Side-chain edits in a nanobody against ribosomal protein uL23m

The target was the large ribosomal subunit protein uL23m from Planctomycetota.

Target sequence: MHLANTRNAYSFEVHPKSNKIQIRSAVEQLYNVKVLEVRTANIKGKPRRRGRFIGLTRHWKKAVVVLHKDNRIDLF

Starting nanobody, numbered sequentially along its chain: QLQLVESGGGLVQAGGSLRLSCTASGSANQMGWFRQGPGKEREFVAVISTILGLKYYVDSVKGRFTISRDNAKNTLYLQMNSLKSEDTAVYYCAARRRLPGYEDYWGKGTRVTVSS

Here is the predicted structure of the unmutated complex.
Amino acid sequence: MHLANTRNAYSFEVHPKSNKIQIRSAVEQLYNVKVLEVRTANIKGKPRRRGRFIGLTRHWKKAVVVLHKDNRIDLF
Amino acid sequence: QLQLVESGGGLVQAGGSLRLSCTASGSANQMGWFRQGPGKEREFVAVISTILGLKYYVDSVKGRFTISRDNAKNTLYLQMNSLKSEDTAVYYCAARRRLPGYEDYWGKGTRVTVSS
């Protein structure tokens, strides 16, 4: 949200197997917007306790999606 | 018409955890959670889409709340950890179907109270 205010960019959590082409297509289809750029970063899982077991939260991928300046994502 | 029924709300001490559920009567392209605290406007919390499972969170809950969905059961979840008093609110499930135009649907809400 904050990033969107400065550069019309939105940060999403996406499935780690997603690629930039899939992410662009999904965002454009879901929100009817023109995506100019997609940047991704893989985020490591963090330690988490579940009863007597300690495991990592699942890995996830951050996607920063930059939109055409006349477009905006509406969340409801 | 799509029906949304929330459950899982209740009273919890600060630092505690709670999991909300929302069962939908059918599928939707996007589902999410909103909340309305005492004397406040309704605010966005989190959303998940059916395409690639795209998730988006309001900054105040990042790292503490996790949205997820069971597509087979048409059920949306919100796992709320490290709860704070400012998380006290009525939590609403919302869904959007992609049609010519969008149709938005809302549940009746489930109350969450976080005591200090």
């Amino acid at each position: 949200m904050h990033l969107a205010n400065t550069r019309n960019a939105y940060s999403f959590e996406v499935h780690p197997k997603s690629n930039k082409i899939q992410i662009r297509s999904a965002v454009e289809q879901l929100y009817n917007v023109k995506v100019l750029e997609v940047r991704t970063a893989n985020i490591k899982g963090k330690p988490r306790r579940r009863g007597r077991f300690i495991g990592l939260t699942r890995h996830w991928k951050k996607a920063v999606v930059v939109l055409h300046k006349d477009n905006r994502i509406d969340l409801f | 018409q799509l029906q949304l029924v929330e459950s899982g709300g209740g009273l919890v001490q600060a630092g505690g955890s709670l999991r909300l559920s929302c069962t939908a009567s059918g599928s939707a392209n996007q589902m999410g959670w909103f909340r309305q605290g005492p004397g406040k406007e309704r605010e966005f919390v989190a959303v998940i889409s059916t395409i690639l499972g795209l998730k988006y969170y309001v900054d105040s809950v990042k790292g503490r709340f996790t949205i997820s969905r069971d597509n087979a059961k048409n059920t949306l979840y919100l796992q709320m950890n490290s709860l704070k008093s400012e998380d006290t609110a009525v939590y609403y499930c919302a869904a959007r179907r992609r049609l010519p135009g969008y149709e938005d649907y809302w549940g009746k809400g489930t109350r969450v109270t976080v005591s200090s």

All structures and binding effects described here were computed, and only experiments could confirm them.

The first candidate carried p.Leu54Met, at a binder leucine that touched target Val14. Predicted affinity rose, and the edit was kept. Methionine reached target Phe12 and Val27 as well as Val14, so its longer, flexible chain probably fitted better between the target's strand and helix. Binder Tyr56 also gained contact with target Tyr10, and binder Trp106 with target Phe76.

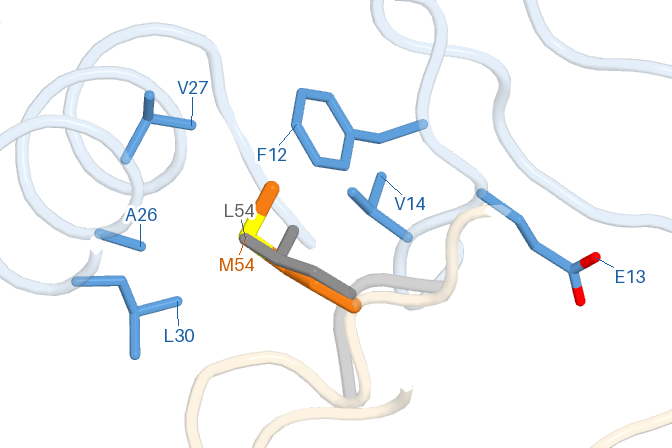
The p.Leu54Met edit, with the old side chain gray, the new one orange, and target residues including Phe12, Val14 and Val27 blue. Here and below, any dashes link polar atoms that lie close in one sampled model; the discussion ignores those that don't recur across predictions.

The edit p.Ala95Val enlarged a residue that only grazed target Phe76. Predicted affinity was essentially unchanged, and alanine stayed. Valine remained just as marginal to the interface.

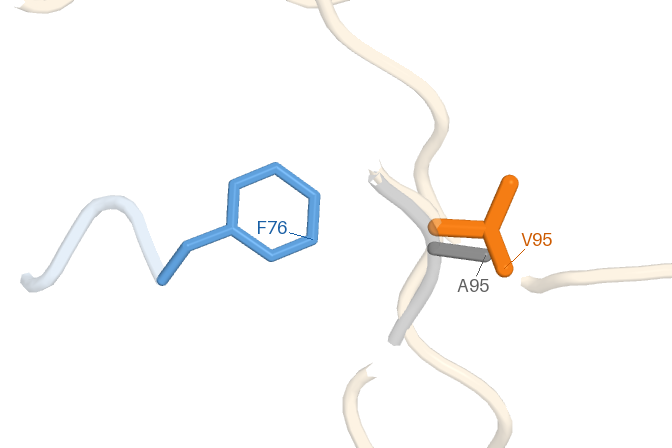
The p.Ala95Val edit near target Phe76.

In p.Gln30Met/p.Asp104Asn, the old glutamine lay against target Leu30 and Tyr31, hydrogen-bonding to the latter, while the aspartate touched target Phe76. The pair was predicted to strengthen binding and was carried forward. Both new residues kept those neighbors, although the hydrogen bond disappeared. A less polar, uncharged surface may have suited this hydrophobic patch, but neither edit was tested alone.

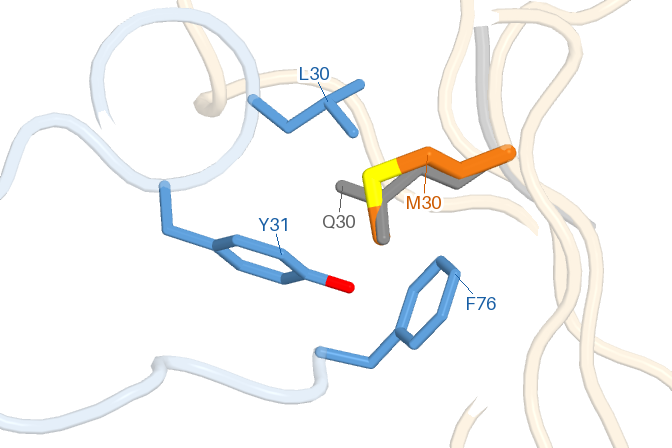
The p.Gln30Met edit with target Leu30, Tyr31 and Phe76.

Next, p.Met30Arg/p.Met54Leu replaced one methionine resting on target Leu30 and Tyr31 and another spanning target Phe12, Val14 and Val27. Relative to the best design so far, the predicted effect was negative, so both methionines stayed. Arginine kept Tyr31 and hydrogen-bonded to the backbone of target Asp74 but lost Leu30, while leucine touched only target Val14 and Leu30. Undoing the earlier gain at position 54 probably contributed, leaving arginine's share uncertain.

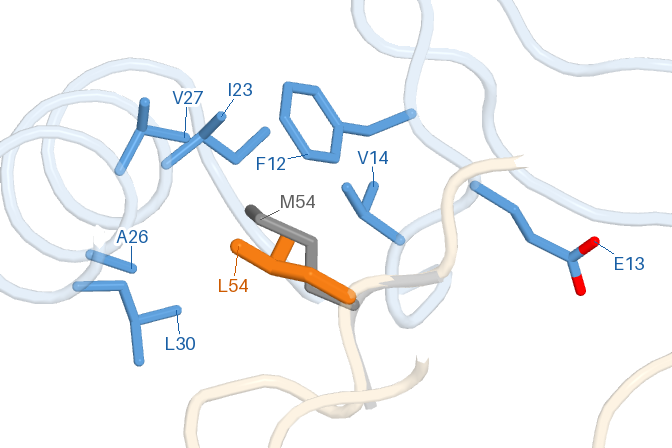
The p.Met54Leu edit among target Phe12, Val14, Val27 and Leu30.

The candidate p.Ser49Ala/p.Ile51Val trimmed two residues facing the target helix, where serine met Leu30 and isoleucine met Ala26 and Leu30. It was expected to enhance affinity and became the best design so far. The smaller residues had the same partners, so the contacts did not explain the gain. Shedding a hydroxyl or some bulk may have eased the fit against this nonpolar surface.

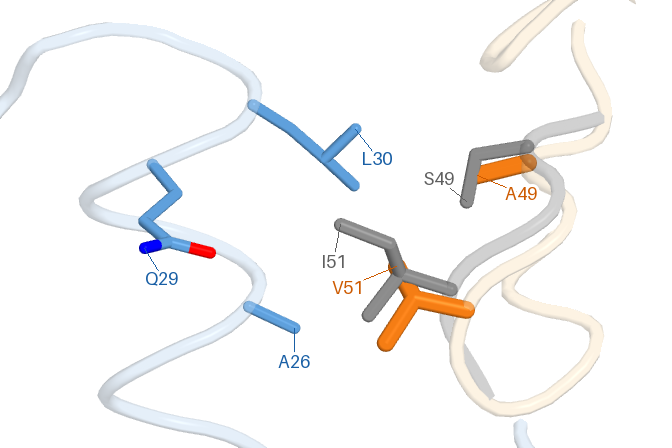
The p.Ser49Ala/p.Ile51Val edits beside target Ala26, Gln29 and Leu30.

With p.Val51Ile/p.Leu52Tyr, the edits fell on the valine touching target Ala26 and Leu30 and on a leucine nestled among target Ser18, Gln22, Ile23 and Ala26. That leucine also shared a backbone hydrogen bond with target His15. Predicted affinity fell sharply, and the pair was dropped. Isoleucine lost Leu30, tyrosine lost Ile23 while preserving the hydrogen bond, and binder Phe34 parted from target Leu75. The aromatic ring may have been too bulky to sit where leucine had.

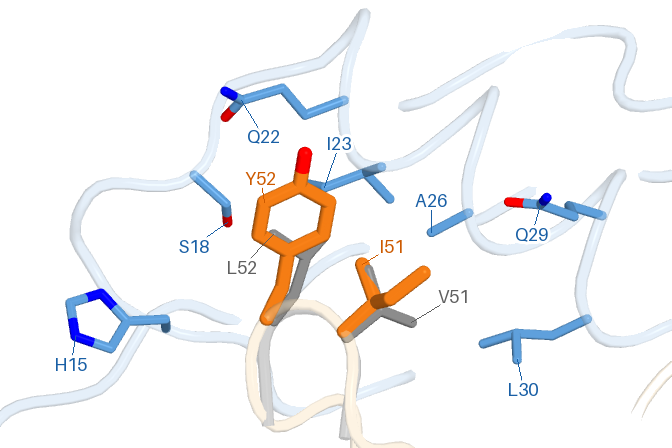
The p.Val51Ile/p.Leu52Tyr edits with target His15, Ile23, Ala26 and Leu30.

In p.Gly53Asp/p.Arg98Ala, the glycine scarcely brushed target Glu13 and Val14, and the arginine had no consistent partner. The predicted effect was neutral, and neither edit was retained. Aspartate stayed peripheral and alanine found no partner, which probably explained the tolerance for altered charge.

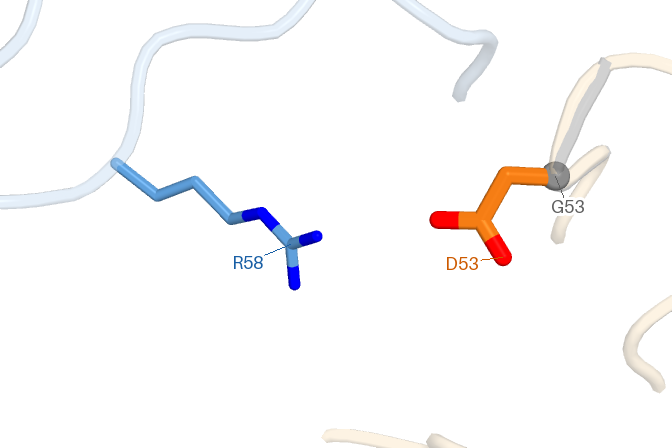
The p.Gly53Asp edit near target Arg58.

The edit p.Arg96Glu reversed the charge of a residue lying against target Phe76. It was predicted to weaken binding greatly and was discarded. Glutamate still touched Phe76, and new contacts appeared at binder Val47 and Arg98, so the contacts offered no clear explanation. One possibility was that a negative charge sat poorly beside the aromatic ring and terminal carboxylate of the target's last residue.

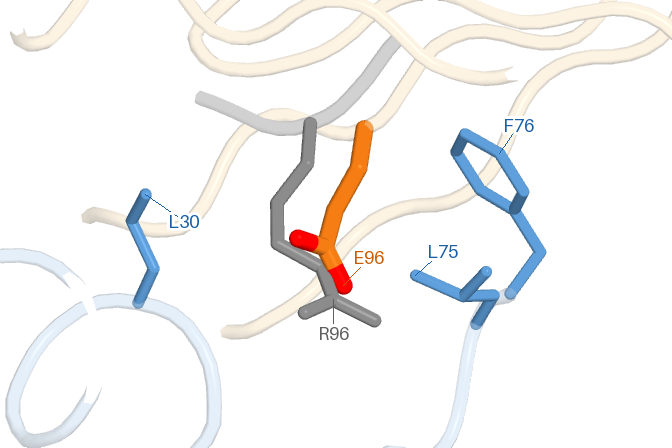
The p.Arg96Glu edit with target Leu30, Leu75 and Phe76.

Two binder loop residues without lasting target contacts changed in p.Pro100Glu/p.Gly101Tyr. Predicted affinity held about level, and the edits were set aside. Binder Leu99 gained contact with target Leu30, but neither new side chain engaged, suggesting that both lay outside the interface.

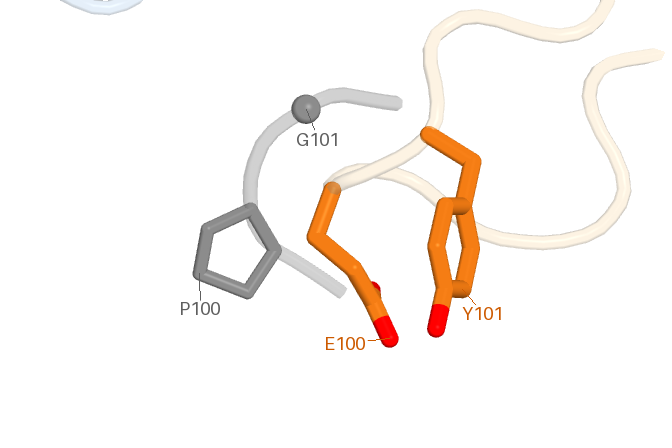
The p.Pro100Glu/p.Gly101Tyr edits, with no target residue near enough to draw.

In p.Leu52Phe/p.Ala94Gly, the old leucine contacted target His15, Ser18, Gln22, Ile23 and Ala26, and the alanine rested against target Phe76. The pair was expected to reduce affinity greatly, and neither edit was kept. The complex could not be modelled with enough certainty to identify new contacts. Phenylalanine's ring may have crowded the target helix, and glycine offered no side chain to Phe76, but their effects could not be separated.

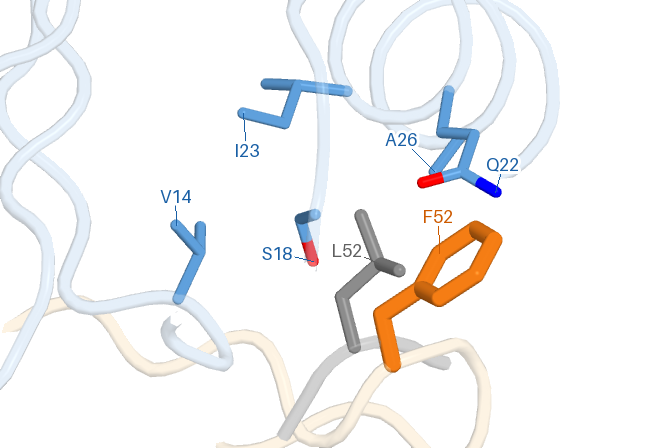
The p.Leu52Phe edit with target Val14, Ser18, Gln22, Ile23 and Ala26.

The candidate p.Pro100Glu/p.Tyr102Gln replaced a proline with no regular target partner and a tyrosine that hydrogen-bonded to the backbone of target Gln29. It was expected to leave affinity much the same and was not adopted. Neither new residue held on to the target, while binder Leu52 picked up target Val14 and binder Leu99 met Gln29. The lost hydrogen bond was apparently either minor or offset.

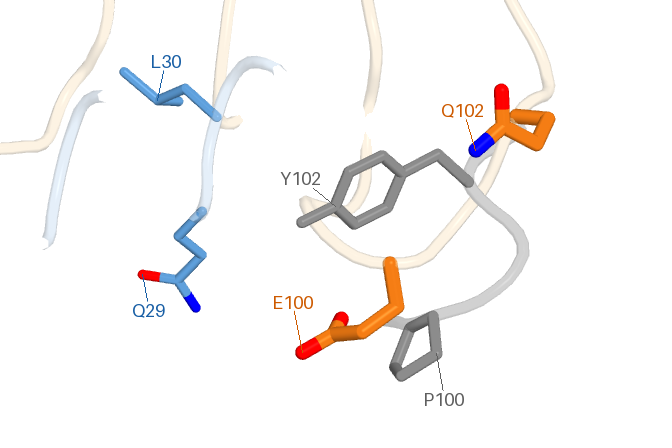
The p.Pro100Glu/p.Tyr102Gln edits near target Gln29 and Leu30.

Tried alone, p.Leu52Tyr replaced the leucine that contacted target His15, Ser18, Gln22, Ile23 and Ala26. The predicted effect was strongly negative, and leucine stayed. Tyrosine again kept the backbone hydrogen bond but missed Ile23. This edit was thus sufficient for a large predicted loss, probably through poorer hydrophobic packing.

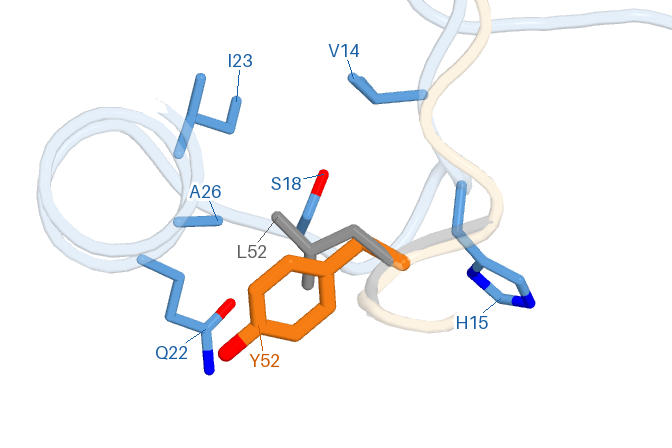
The p.Leu52Tyr edit among target His15, Ser18, Gln22, Ile23 and Ala26.

The pair p.Leu52His/p.Met54Val altered that leucine and the methionine touching target Phe12, Val14 and Val27. Predicted affinity fell steeply, and both edits were rejected. The binder could not be placed reliably, so its new contacts were unknown. A polar ring and a shortened chain might each have disrupted the nonpolar fit.

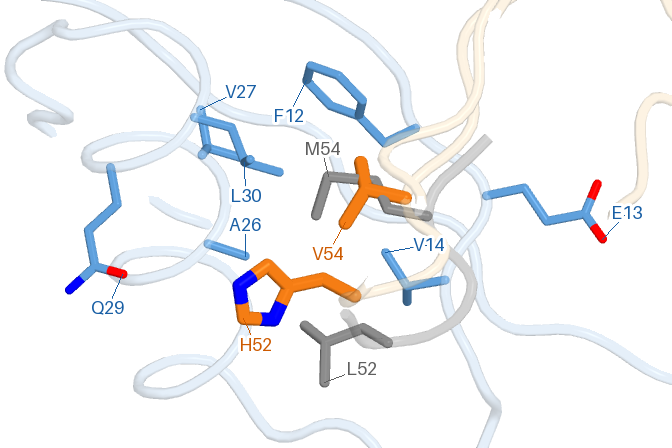
The p.Leu52His/p.Met54Val edits with target Phe12, Val14, Ala26 and Val27.

In p.Met30Leu/p.Thr50Val, the methionine by then touched target Leu30, Tyr31 and Phe76, whereas the threonine had no regular partner. The candidate was expected to reduce affinity markedly and was not kept. Leucine retained Tyr31 and Phe76 but lost target Leu30, and valine stayed out of contact. Leucine's shorter reach was a plausible cause, though valine could have acted through the binder's own structure.

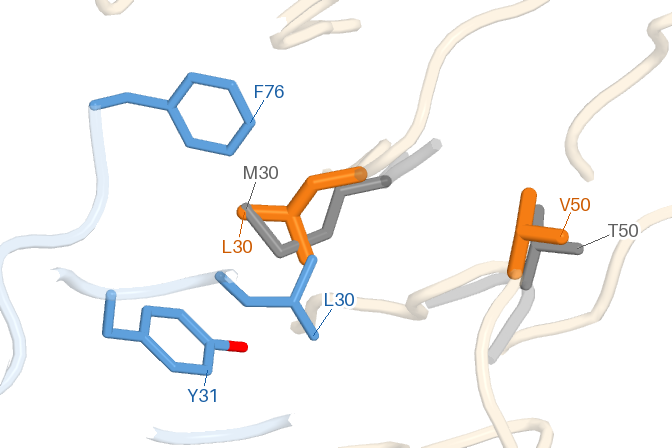
The p.Met30Leu/p.Thr50Val edits with target Leu30, Tyr31 and Phe76.

The edit p.Leu52Val shortened the side chain lodged among target Ser18, Gln22, Ile23 and Ala26. It was predicted to weaken binding severely and was dropped. No dependable bound arrangement emerged. Since valine is also nonpolar, the position seemed to need leucine's length and shape.

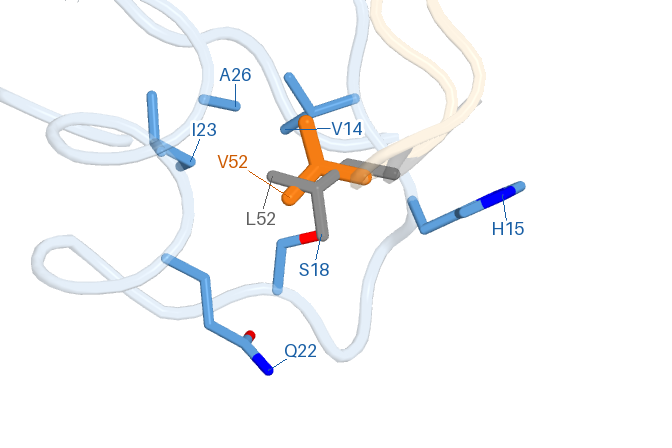
The p.Leu52Val edit beside target Ser18, Gln22, Ile23 and Ala26.

The candidate p.Met54Arg/p.Lys55Trp changed the methionine on target Phe12, Val14 and Val27 and the adjacent lysine. Although close to the like-charged target Arg58, that lysine formed a salt bridge and a backbone hydrogen bond with target Glu13. Predicted affinity fell far below that of the best design so far, which was retained. The modelled complex was too uncertain to define contacts. Putting charge into a hydrophobic site and removing the salt bridge could both have mattered.

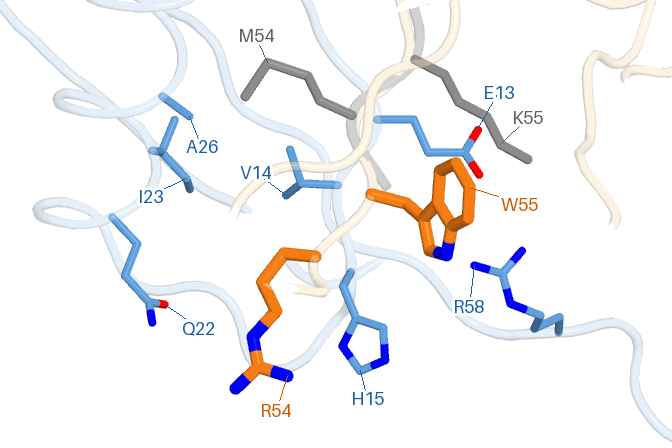
The p.Met54Arg/p.Lys55Trp variant laid onto the earlier design's pose, with target Glu13, Val14 and Arg58.

The edit p.Ala94Val enlarged an alanine in contact with target Phe76. No appreciable change in affinity was predicted, and alanine stayed. Valine still met Phe76, which gained binder Val47 as a neighbor and lost binder Trp106, suggesting a roughly even exchange.

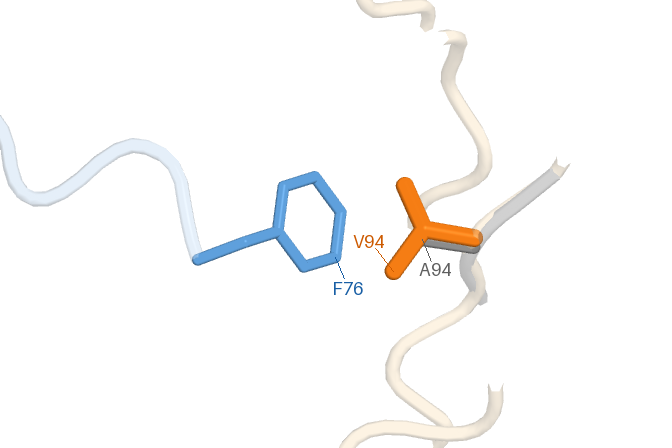
The p.Ala94Val edit against target Phe76.

The best design overall carried p.Gln30Met/p.Ser49Ala/p.Ile51Val/p.Leu54Met/p.Asp104Asn. Its predicted affinity was far above that of the start, and its interface was modelled with moderate confidence.

Final sequence: QLQLVESGGGLVQAGGSLRLSCTASGSANMMGWFRQGPGKEREFVAVIATVLGMKYYVDSVKGRFTISRDNAKNTLYLQMNSLKSEDTAVYYCAARRRLPGYENYWGKGTRVTVSS

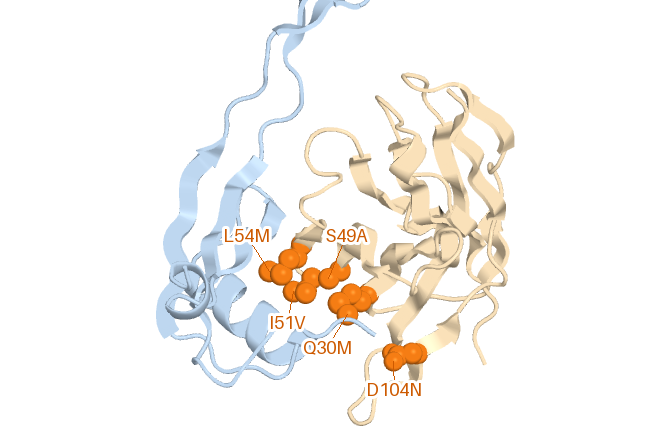
The whole final complex, with the target pale blue, the binder pale orange and side chains that differ from the start as orange spheres.

The predictions favored a binder with closely fitted nonpolar side chains. Leucine suited binder position 52, beside target Ile23, and methionine suited position 54, between the target's strand and helix. In the binder, Met30 with Asn104, and the small Ala49 with Val51, were favored as pairs. Binder Lys55 paired with target Glu13, while binder Phe34, Phe44, Tyr56, Ala94, Arg96 and Trp106 gathered around target Leu75 and Phe76. The clearest things to avoid were tyrosine or valine at position 52 and glutamate at 96. Every paired edit that removed Leu52, Met30 or Met54 was also disfavored, whereas the edits tried at positions 53, 95, 98 and 100 to 102 made little predicted difference.